An arginine, projecting from a helix beside a leucine and an aspartate, marked the site on this Burkholderia protein tyrosine phosphatase. Nearby loops added a methionine, a valine and other nonpolar residues. The binder was a helical miniprotein of 75 residues. All structures and binding effects described here were computed, and none was measured.

Target sequence: MTPTPLPCLLVVCEGNVCRSPLAAALLAAKLPRAQVGSAGLAPPPGRPADPLARDMARARGLDLAAHTARPVTTAMSAQADLIFVMDHAQRRVLEARHPFLRGRVFRLGEFTRVADGMPPGIDIFDPYRGTRDDFVRCAALIDLAVGSWLPRLAARWPQATASFHDSQP

Starting binder sequence: QMSIAEEIIKYFEKRGDKDAAKILLKVAKDHDVNDNEVITLFLIILEAKKKGGASNEKIERELEAYLEKRRKKKQ

Predicted complex (target, then binder):
């Protein structure tokens, strides 16, 4: 009996080279039994993750070397239980393109507080063509955003957080 | 509806940090910053406060340096 299926999550940004690959890798690391992917609204297809995004991933013990940018497709969207975007504009574009997604698309920063006492809800800026400091700060916002989602994801899919080591006899 | 800048100023005022609120307001006004820039300015101030020992003048220079670098890169 498997009453709680494992989630399929999709992280979307514009180019699929700076923000969404890092966010997806971070989610996958924290939800080892989840299927987590990323895609772009207007990606340069086949392009690897930005070198600075790879640095941000490496600093977190993550490896983006295999990542190649790809467009979001109807099939990816239909398969996903939840889709995360970086800002309100991206949500509007994706929902207009695929109206069946209404209710499944959220900003990654929807529940993020930049600091205690700030209201929740932020857009995650695009660090593309920015400095290393821009990437450091963008990655820090992604950390906070993923952290704000983990309790919600774990509540809905408790088995997604189980490690393979814990599940071995 | 409160802007991100107004929320950040309120944040510092509630904590009694009048200097941080003044610095942010001055830099934001002088440079006509956008919402994404304002969030970064906020993070820079929080980083400086966490380390301790930074003067108000040093913090202001860090904000100015960030904006100068960002605007040069965008050109």
């Amino acid at each position: 009996m498997t009453p709680t299926p494992l989630p399929c999550l999709l992280v979307v940004c514009e180019g699929n080279v700076c923000r969404s690959p890092l966010a997806a890798a971070l989610l996958a690391a924290k939800l080892p039994r989840a299927q987590v992917g990323s895609a772009g609204l207007a990606p340069p297809p086949g392009r690897p993750a930005d070198p600075l995004a790879r640095d941000m991933a490496r600093a977190r013990g993550l490896d983006l070397a295999a990542h190649t940018a790809r467009p979001v497709t109807t099939a990816m969207s239909a398969q996903a239980d939840l889709i995360f975007v970086m800002d309100h504009a991206q949500r509007r574009v994706l929902e207009a393109r695929h109206p069946f997604l209404r209710g499944r698309v959220f900003r990654l920063g929807e529940f993020t507080r930049v600091a205690d006492g700030m209201p929740p809800g932020i857009d995650i800026f695009d660090p593309y063509r920015g400095t290393r400091d821009d990437f450091v700060r963008c990655a820090a916002l992604i950390d906070l955003a993923v952290g704000s989602w983990l309790p919600r994801l774990a509540a809905r899919w408790p088995q997604a957080t189980a490690s393979f080591h814990d599940s071995q006899p | 509806q409160m802007s991100i800048a107004e929320e950040i100023i309120k944040y510092f005022e509630k904590r009694g940090d009048k200097d941080a609120a003044k610095i942010l307001l001055k830099v934001a006004k002088d440079h006509d910053v956008n919402d994404n820039e304002v969030i970064t300015l906020f993070l820079i101030i929080l980083e400086a406060k966490k380390k301790g020992g930074a003067s108000n003048e040093k913090i202001e220079r860090e904000l100015e340096a960030y904006l100068e670098k960002r605007r040069k890169k965008k050109q």

At the start, binder helix 1 lay along a target loop, with Glu7 against the target's Pro119, Ile8 against Met118, Tyr11 against Ala115 and Met118, and Arg15 hydrogen-bonded to the backbone of Asp116. From binder helix 3, Ile39, Phe42, Leu43 and Ile44 together covered the target's Val114, Ala115, Met118, Arg137 and Leu141, while Glu47 formed a salt bridge with Arg137. Each variant was built on and compared with the baseline, the best design up to that point. Substitutions always refer to the binder.

## Variant 1: position 40

Thr40Gln left predicted binding about the same. The threonine, on helix 3, had only grazed the target's Phe125 and Arg137. The longer glutamine rested against both and hydrogen-bonded to Asp134. Those additions brought no net gain, perhaps because ordering a flexible polar side chain cost as much as it returned. The baseline was kept.

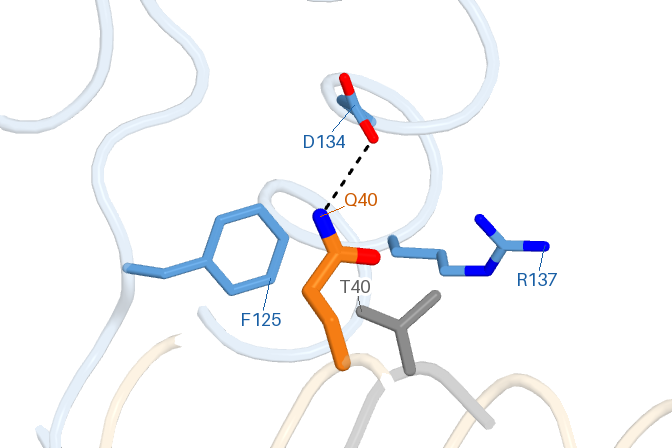
Thr40Gln is shown near Phe125, Asp134 and Arg137, with the old side chain gray, the new one orange and target residues blue. Dashes in these pictures mark polar contacts in a single prediction; only those that persist from model to model count as bonds in the text.

## Variant 2: positions 11 and 42

Tyr11Trp + Phe42Lys was computed to be unfavorable and was dropped. Both original rings had lain against the target's Ala115 and Met118, with Phe42 also reaching Val114. The variant had no reliable bound arrangement. A charge on this nonpolar patch was a plausible cause, though the larger ring at position 11 could also have been responsible.

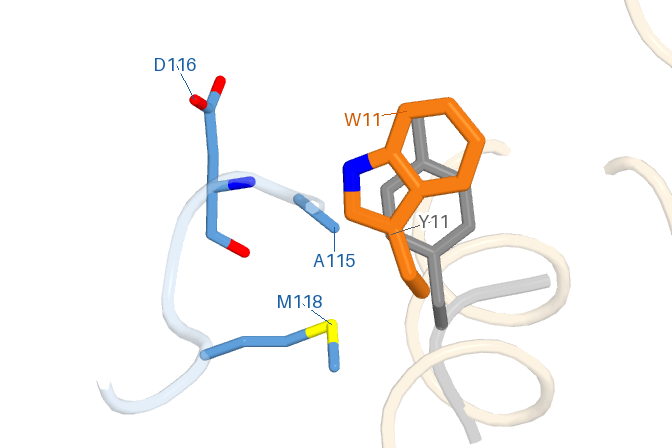
Tyr11Trp is shown with target Ala115, Asp116 and Met118.

## Variant 3: position 47

With Glu47Asn, the modelled interaction got weaker. The glutamate on helix 3 had paired with the target's Arg137, and without it the binder could not be placed with confidence. Asparagine is shorter and uncharged, so it probably could not replace that salt bridge. Glu47 stayed.

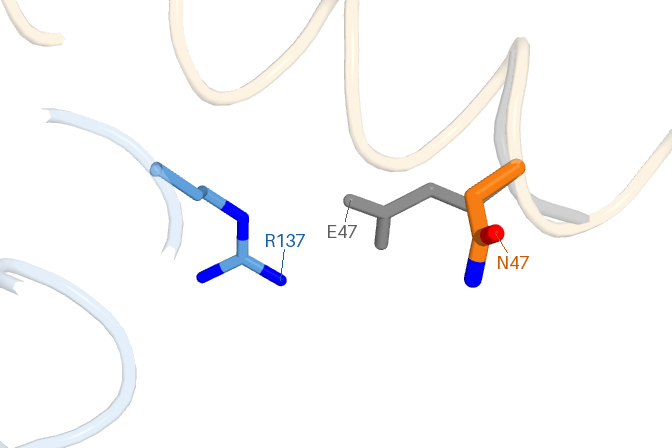
Glu47Asn is shown beside target Arg137, with the variant laid onto the earlier design's pose.

## Variant 4: positions 44 and 66

Ile44Leu + Tyr66Phe came out behind in the prediction and was set aside. Ile44 had leaned on the target's Arg137, while Tyr66, on helix 4, had brushed Asp134. One substitution moved a side-chain branch and the other removed a hydroxyl. Conservative as both were, the binding geometry became uncertain, and neither could be singled out.

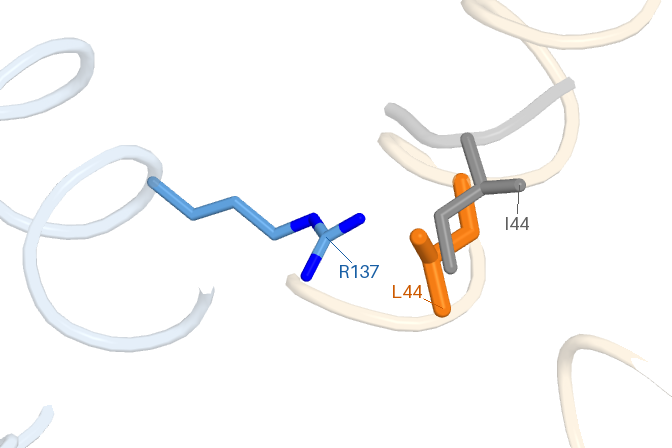
Ile44Leu is shown next to target Arg137.

## Variant 5: position 43

Leu43Phe was predicted to weaken binding. The leucine on helix 3 had nestled against the target's Arg137 and Leu141, whereas phenylalanine yielded no dependable complex. The position remained hydrophobic, which suggested a problem of shape: a broad, rigid ring may not have fitted between those side chains. The baseline stood.

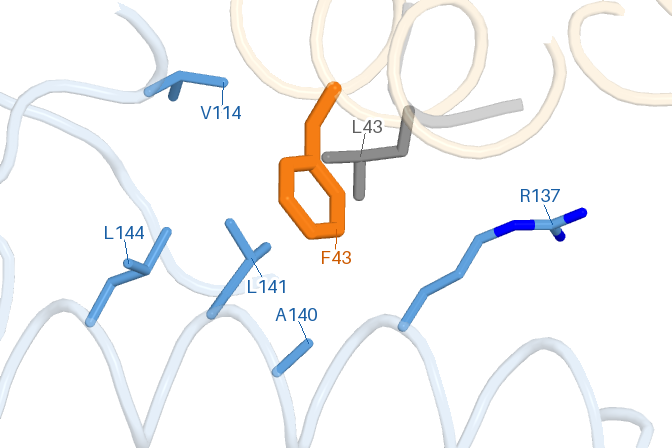
Leu43Phe is shown among target Val114, Arg137, Ala140, Leu141 and Leu144.

## Variant 6: positions 15 and 42

The predicted effect of Arg15Phe + Phe42Trp was negative. Arg15 had donated a hydrogen bond to the backbone of the target's Asp116, which a phenylalanine side chain cannot do. Tryptophan also put more bulk where Phe42 had met Val114, Ala115 and Met118. Either could explain why no convincing placement emerged, and neither was retained.

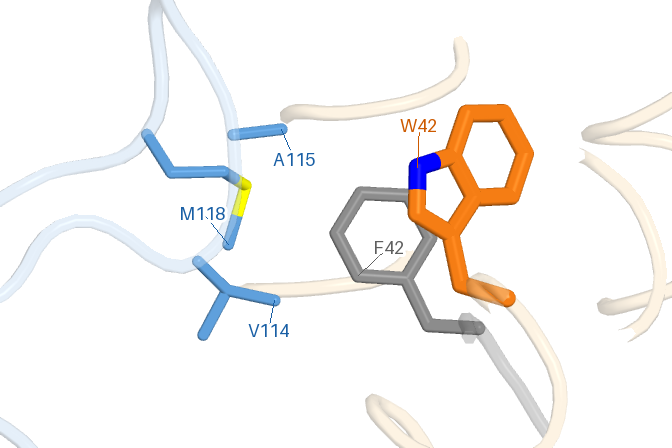
Phe42Trp is shown with target Val114, Ala115 and Met118, the variant being laid onto the earlier design's pose.

## Variant 7: position 70

Arg70Leu made no appreciable difference to predicted binding. Neither side chain at this helix 4 position kept a consistent contact with the target, so trading a positive charge for a nonpolar group apparently had little to disturb. The baseline kept its arginine.

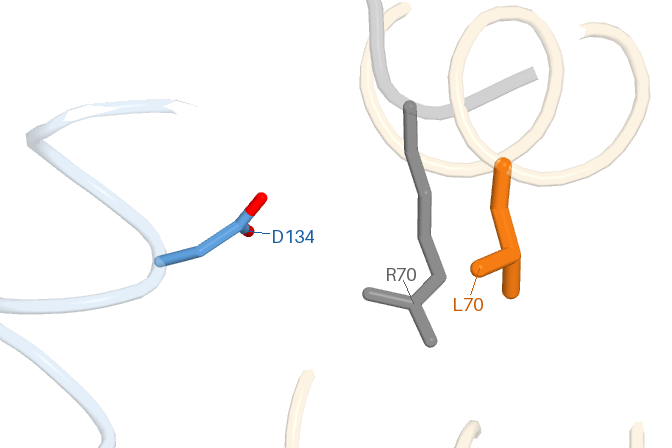
Arg70Leu is shown with target Asp134.

## Variant 8: position 42

Phe42Tyr, made alone, was computed to be unfavorable and was not kept. The phenylalanine had sat against the target's Val114, Ala115 and Met118, and merely adding a hydroxyl left the bound position in doubt. The patch may have offered that group neither room nor a hydrogen-bonding partner. A snug, nonpolar site would also fit the earlier lysine and tryptophan results, although both came with a second substitution.

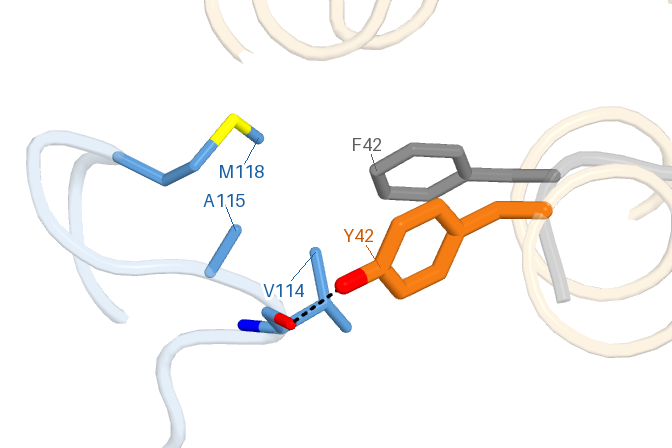
Phe42Tyr is shown against target Val114, Ala115 and Met118.

## Variant 9: positions 40 and 46

For Thr40Ser + Leu46Ala, the modelled interaction got weaker, and the pair was discarded. Both helix 3 residues had been marginal contacts, Thr40 with the target's Phe125 and Arg137, and Leu46 with Ala115. Such light contacts did not readily explain why the variant lacked a well-defined complex. Shrinking the side chains may have loosened the binder's own packing.

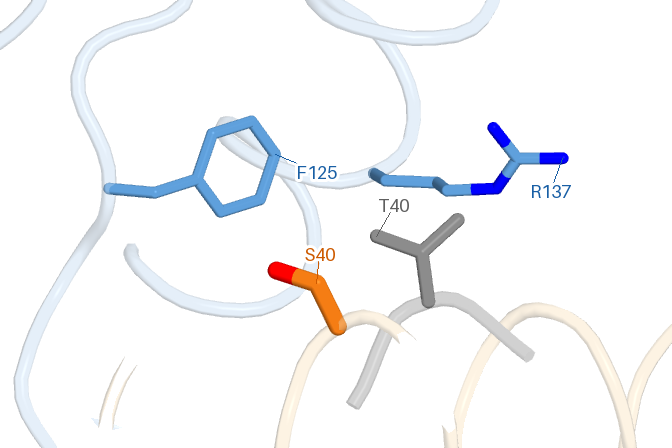
Thr40Ser is shown near target Phe125 and Arg137.

## Variant 10: position 43

Leu43Met came out far ahead in the prediction and became the baseline. Methionine touched the same target residues as leucine, Arg137 and Leu141, so new partners did not account for the gain. Its unbranched, flexible chain may have settled more closely along the arginine's aliphatic stem and the leucine. That would be harder for a branched leucine or the rigid phenylalanine tried earlier.

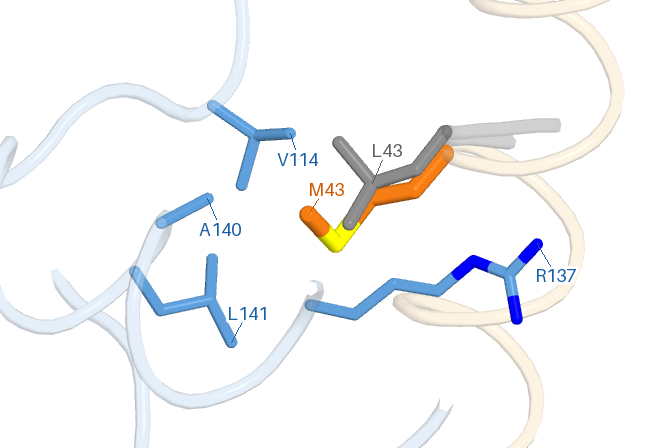
Leu43Met is shown among target Val114, Arg137, Ala140 and Leu141.

## Variant 11: positions 36 and 73

Asn36Ser + Lys73Arg was predicted to strengthen binding, and both were carried forward. Position 36 rested on the target's Phe125 before and after. On helix 4, Lys73 had touched only Arg129. The arginine kept that contact, hydrogen-bonded to the Arg129 backbone, reached Gly130 and formed a salt bridge with Asp134. Its broad guanidinium group can serve several partners at once, making it the likelier contributor, but no variant separated the two substitutions.

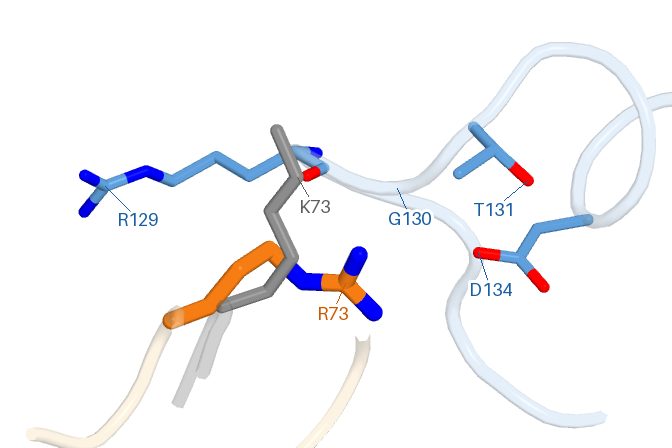
Lys73Arg is shown with target Arg129, Gly130, Thr131 and Asp134.

## Variant 12: position 39

Ile39Leu came out roughly level in the prediction. In this baseline, the isoleucine on helix 3 touched the target's Val114 and Leu141. Leucine kept only Val114, and elsewhere the binder's Arg73 stopped packing against Arg129. A nonpolar side chain of the same size seemed sufficient despite those losses, but Ile39 remained.

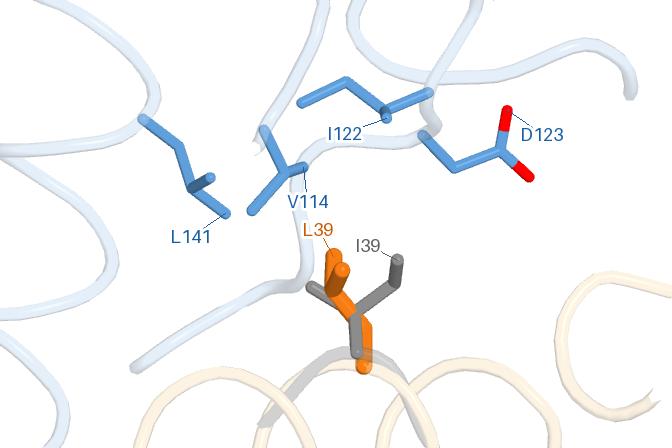
Ile39Leu is shown with target Val114, Ile122, Asp123 and Leu141.

## Variant 13: position 7

The predicted effect of Glu7Phe was negative, so the glutamate stayed. Both side chains lay against the target's Met118 and Pro119, and the variant even gained a contact between the binder's Ile39 and the target's Ile122. The contacts therefore did not explain the decline. Possibly this part of helix 1 was too exposed to water to benefit from an aromatic ring.

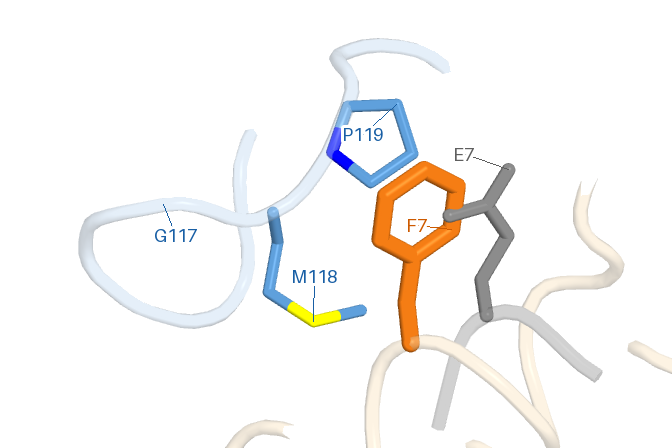
Glu7Phe is shown beside target Gly117, Met118 and Pro119.

## Variant 14: position 11

Tyr11Asn was predicted to weaken binding sharply and was rejected. The tyrosine had covered the target's Ala115 and Met118. Asparagine kept Met118 and hydrogen-bonded to the backbone of Asp116, but gave up Ala115. Meanwhile the binder's Arg15 lost its own bond to that backbone, and Phe42 came away from Met118. The ring thus seemed to support neighboring contacts in a way a small amide could not.

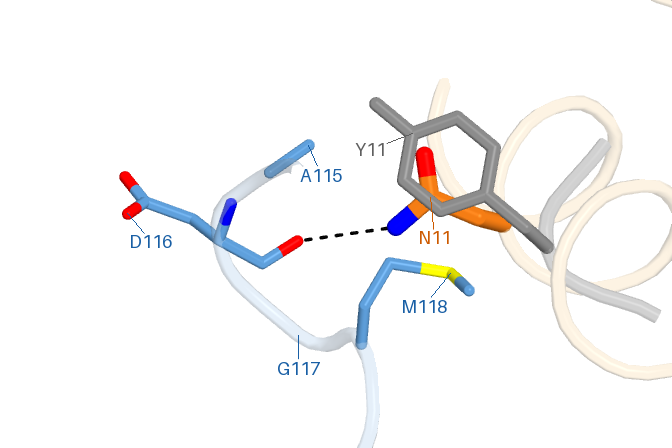
Tyr11Asn is shown with target Ala115, Asp116, Gly117 and Met118.

## Variant 15: position 39

Ile39Trp fell far behind in the prediction and went no further. Isoleucine had fitted against the target's Val114 and Leu141, but tryptophan gave no trustworthy bound structure. Since leucine had been tolerated, the likely problem was size, with the double ring crowding a space suited to a medium aliphatic side chain.

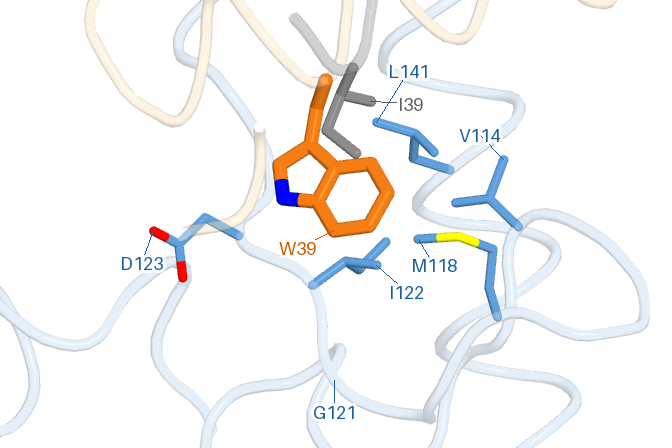
Ile39Trp is shown among target Val114, Met118, Gly121, Ile122, Asp123 and Leu141.

## Variant 16: position 8

Ile8Val was computed to be favorable and entered the baseline. The isoleucine on helix 1 had pressed against the target's Met118, whereas valine, one carbon smaller, only skimmed it. Reduced contact did not itself explain a gain. The extra room may have let Met118 sit more comfortably against the binder's Tyr11 and Phe42.

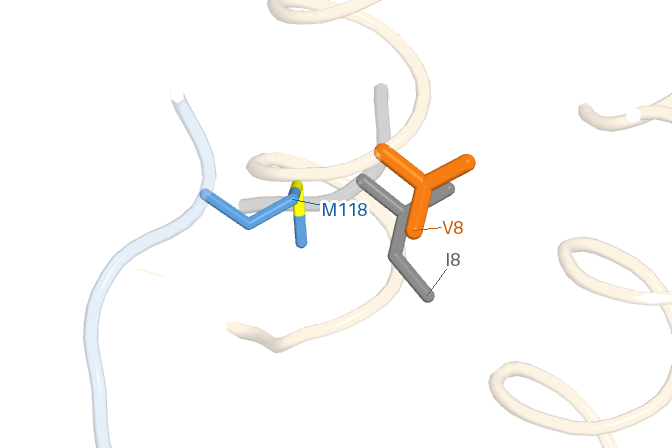
Ile8Val is shown next to target Met118.

## Variant 17: position 43

Met43Leu, restoring the original residue, made the modelled interaction weaker. Leucine touched the target's Val114 as well as Arg137 and Leu141. The binder's Arg73 also recovered its hydrogen bond to the Arg129 backbone, which the current baseline lacked. Methionine was preferred despite these additions and was kept, supporting the inference that fit here mattered more than the number of partners.

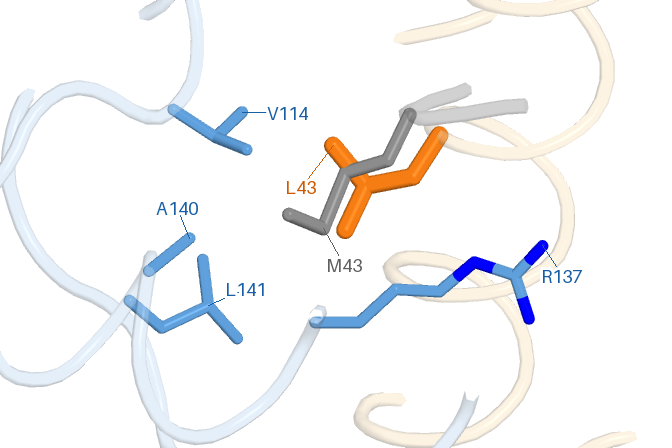
Met43Leu is shown among target Val114, Arg137, Ala140 and Leu141.

## Variant 18: position 67

The predicted effect of Leu67Ile was neutral. Neither isomer at this helix 4 position engaged the target in a lasting way, so moving the branch point presumably left the interface alone. The baseline was unchanged.

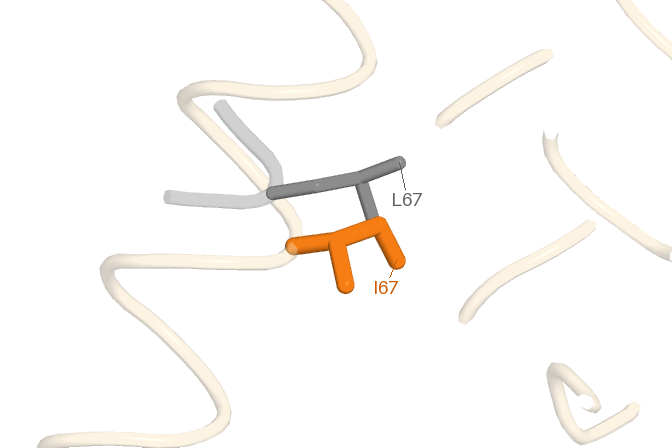
Leu67Ile is shown with no target residue close enough to be drawn.

## The resulting design

The best design carried Ile8Val + Asn36Ser + Leu43Met + Lys73Arg. It came out far ahead of the start in the prediction, with a confidently modelled interface.

Final binder sequence: QMSIAEEVIKYFEKRGDKDAAKILLKVAKDHDVNDSEVITLFMIILEAKKKGGASNEKIERELEAYLEKRRKRKQ

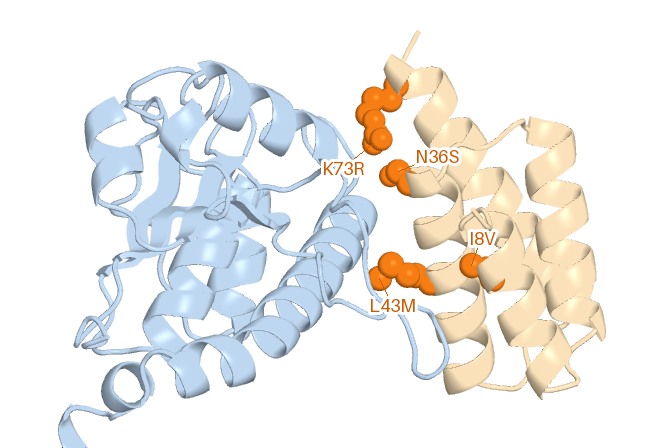
The whole final complex is shown with the target pale blue, the binder pale orange and the side chains that differ from the start as orange spheres.

## What the target wanted

Around the target's Arg137 and Leu141, the predictions favored nonpolar packing paired with a complementary charge. Binder position 43 did best with flexible methionine, ahead of leucine and phenylalanine. Position 47 favored a glutamate that could reach Arg137, and position 39 a medium aliphatic residue, isoleucine or leucine. Ile44 also lay on Arg137, though it was never varied alone.

Along the target loop from Val114 to Pro119, the predictions favored phenylalanine at binder position 42, tyrosine at 11, the smaller valine at 8 and glutamate over phenylalanine at 7. Arg15 supplied a hydrogen bond to the Asp116 backbone. Across the site, Arg73 paired with the target's Asp134 and lay against Arg129 and Gly130. The evidence for both binder arginines came only from double substitutions, with Ser36 accompanying Arg73.

The predictions argued against large rings at binder positions 39 and 43, a hydroxyl on the ring at 42, a small polar residue at 11 and loss of the acid at 47. Additional contacts alone were a poor guide, since the largest predicted gain came from a differently shaped side chain meeting the same target residues.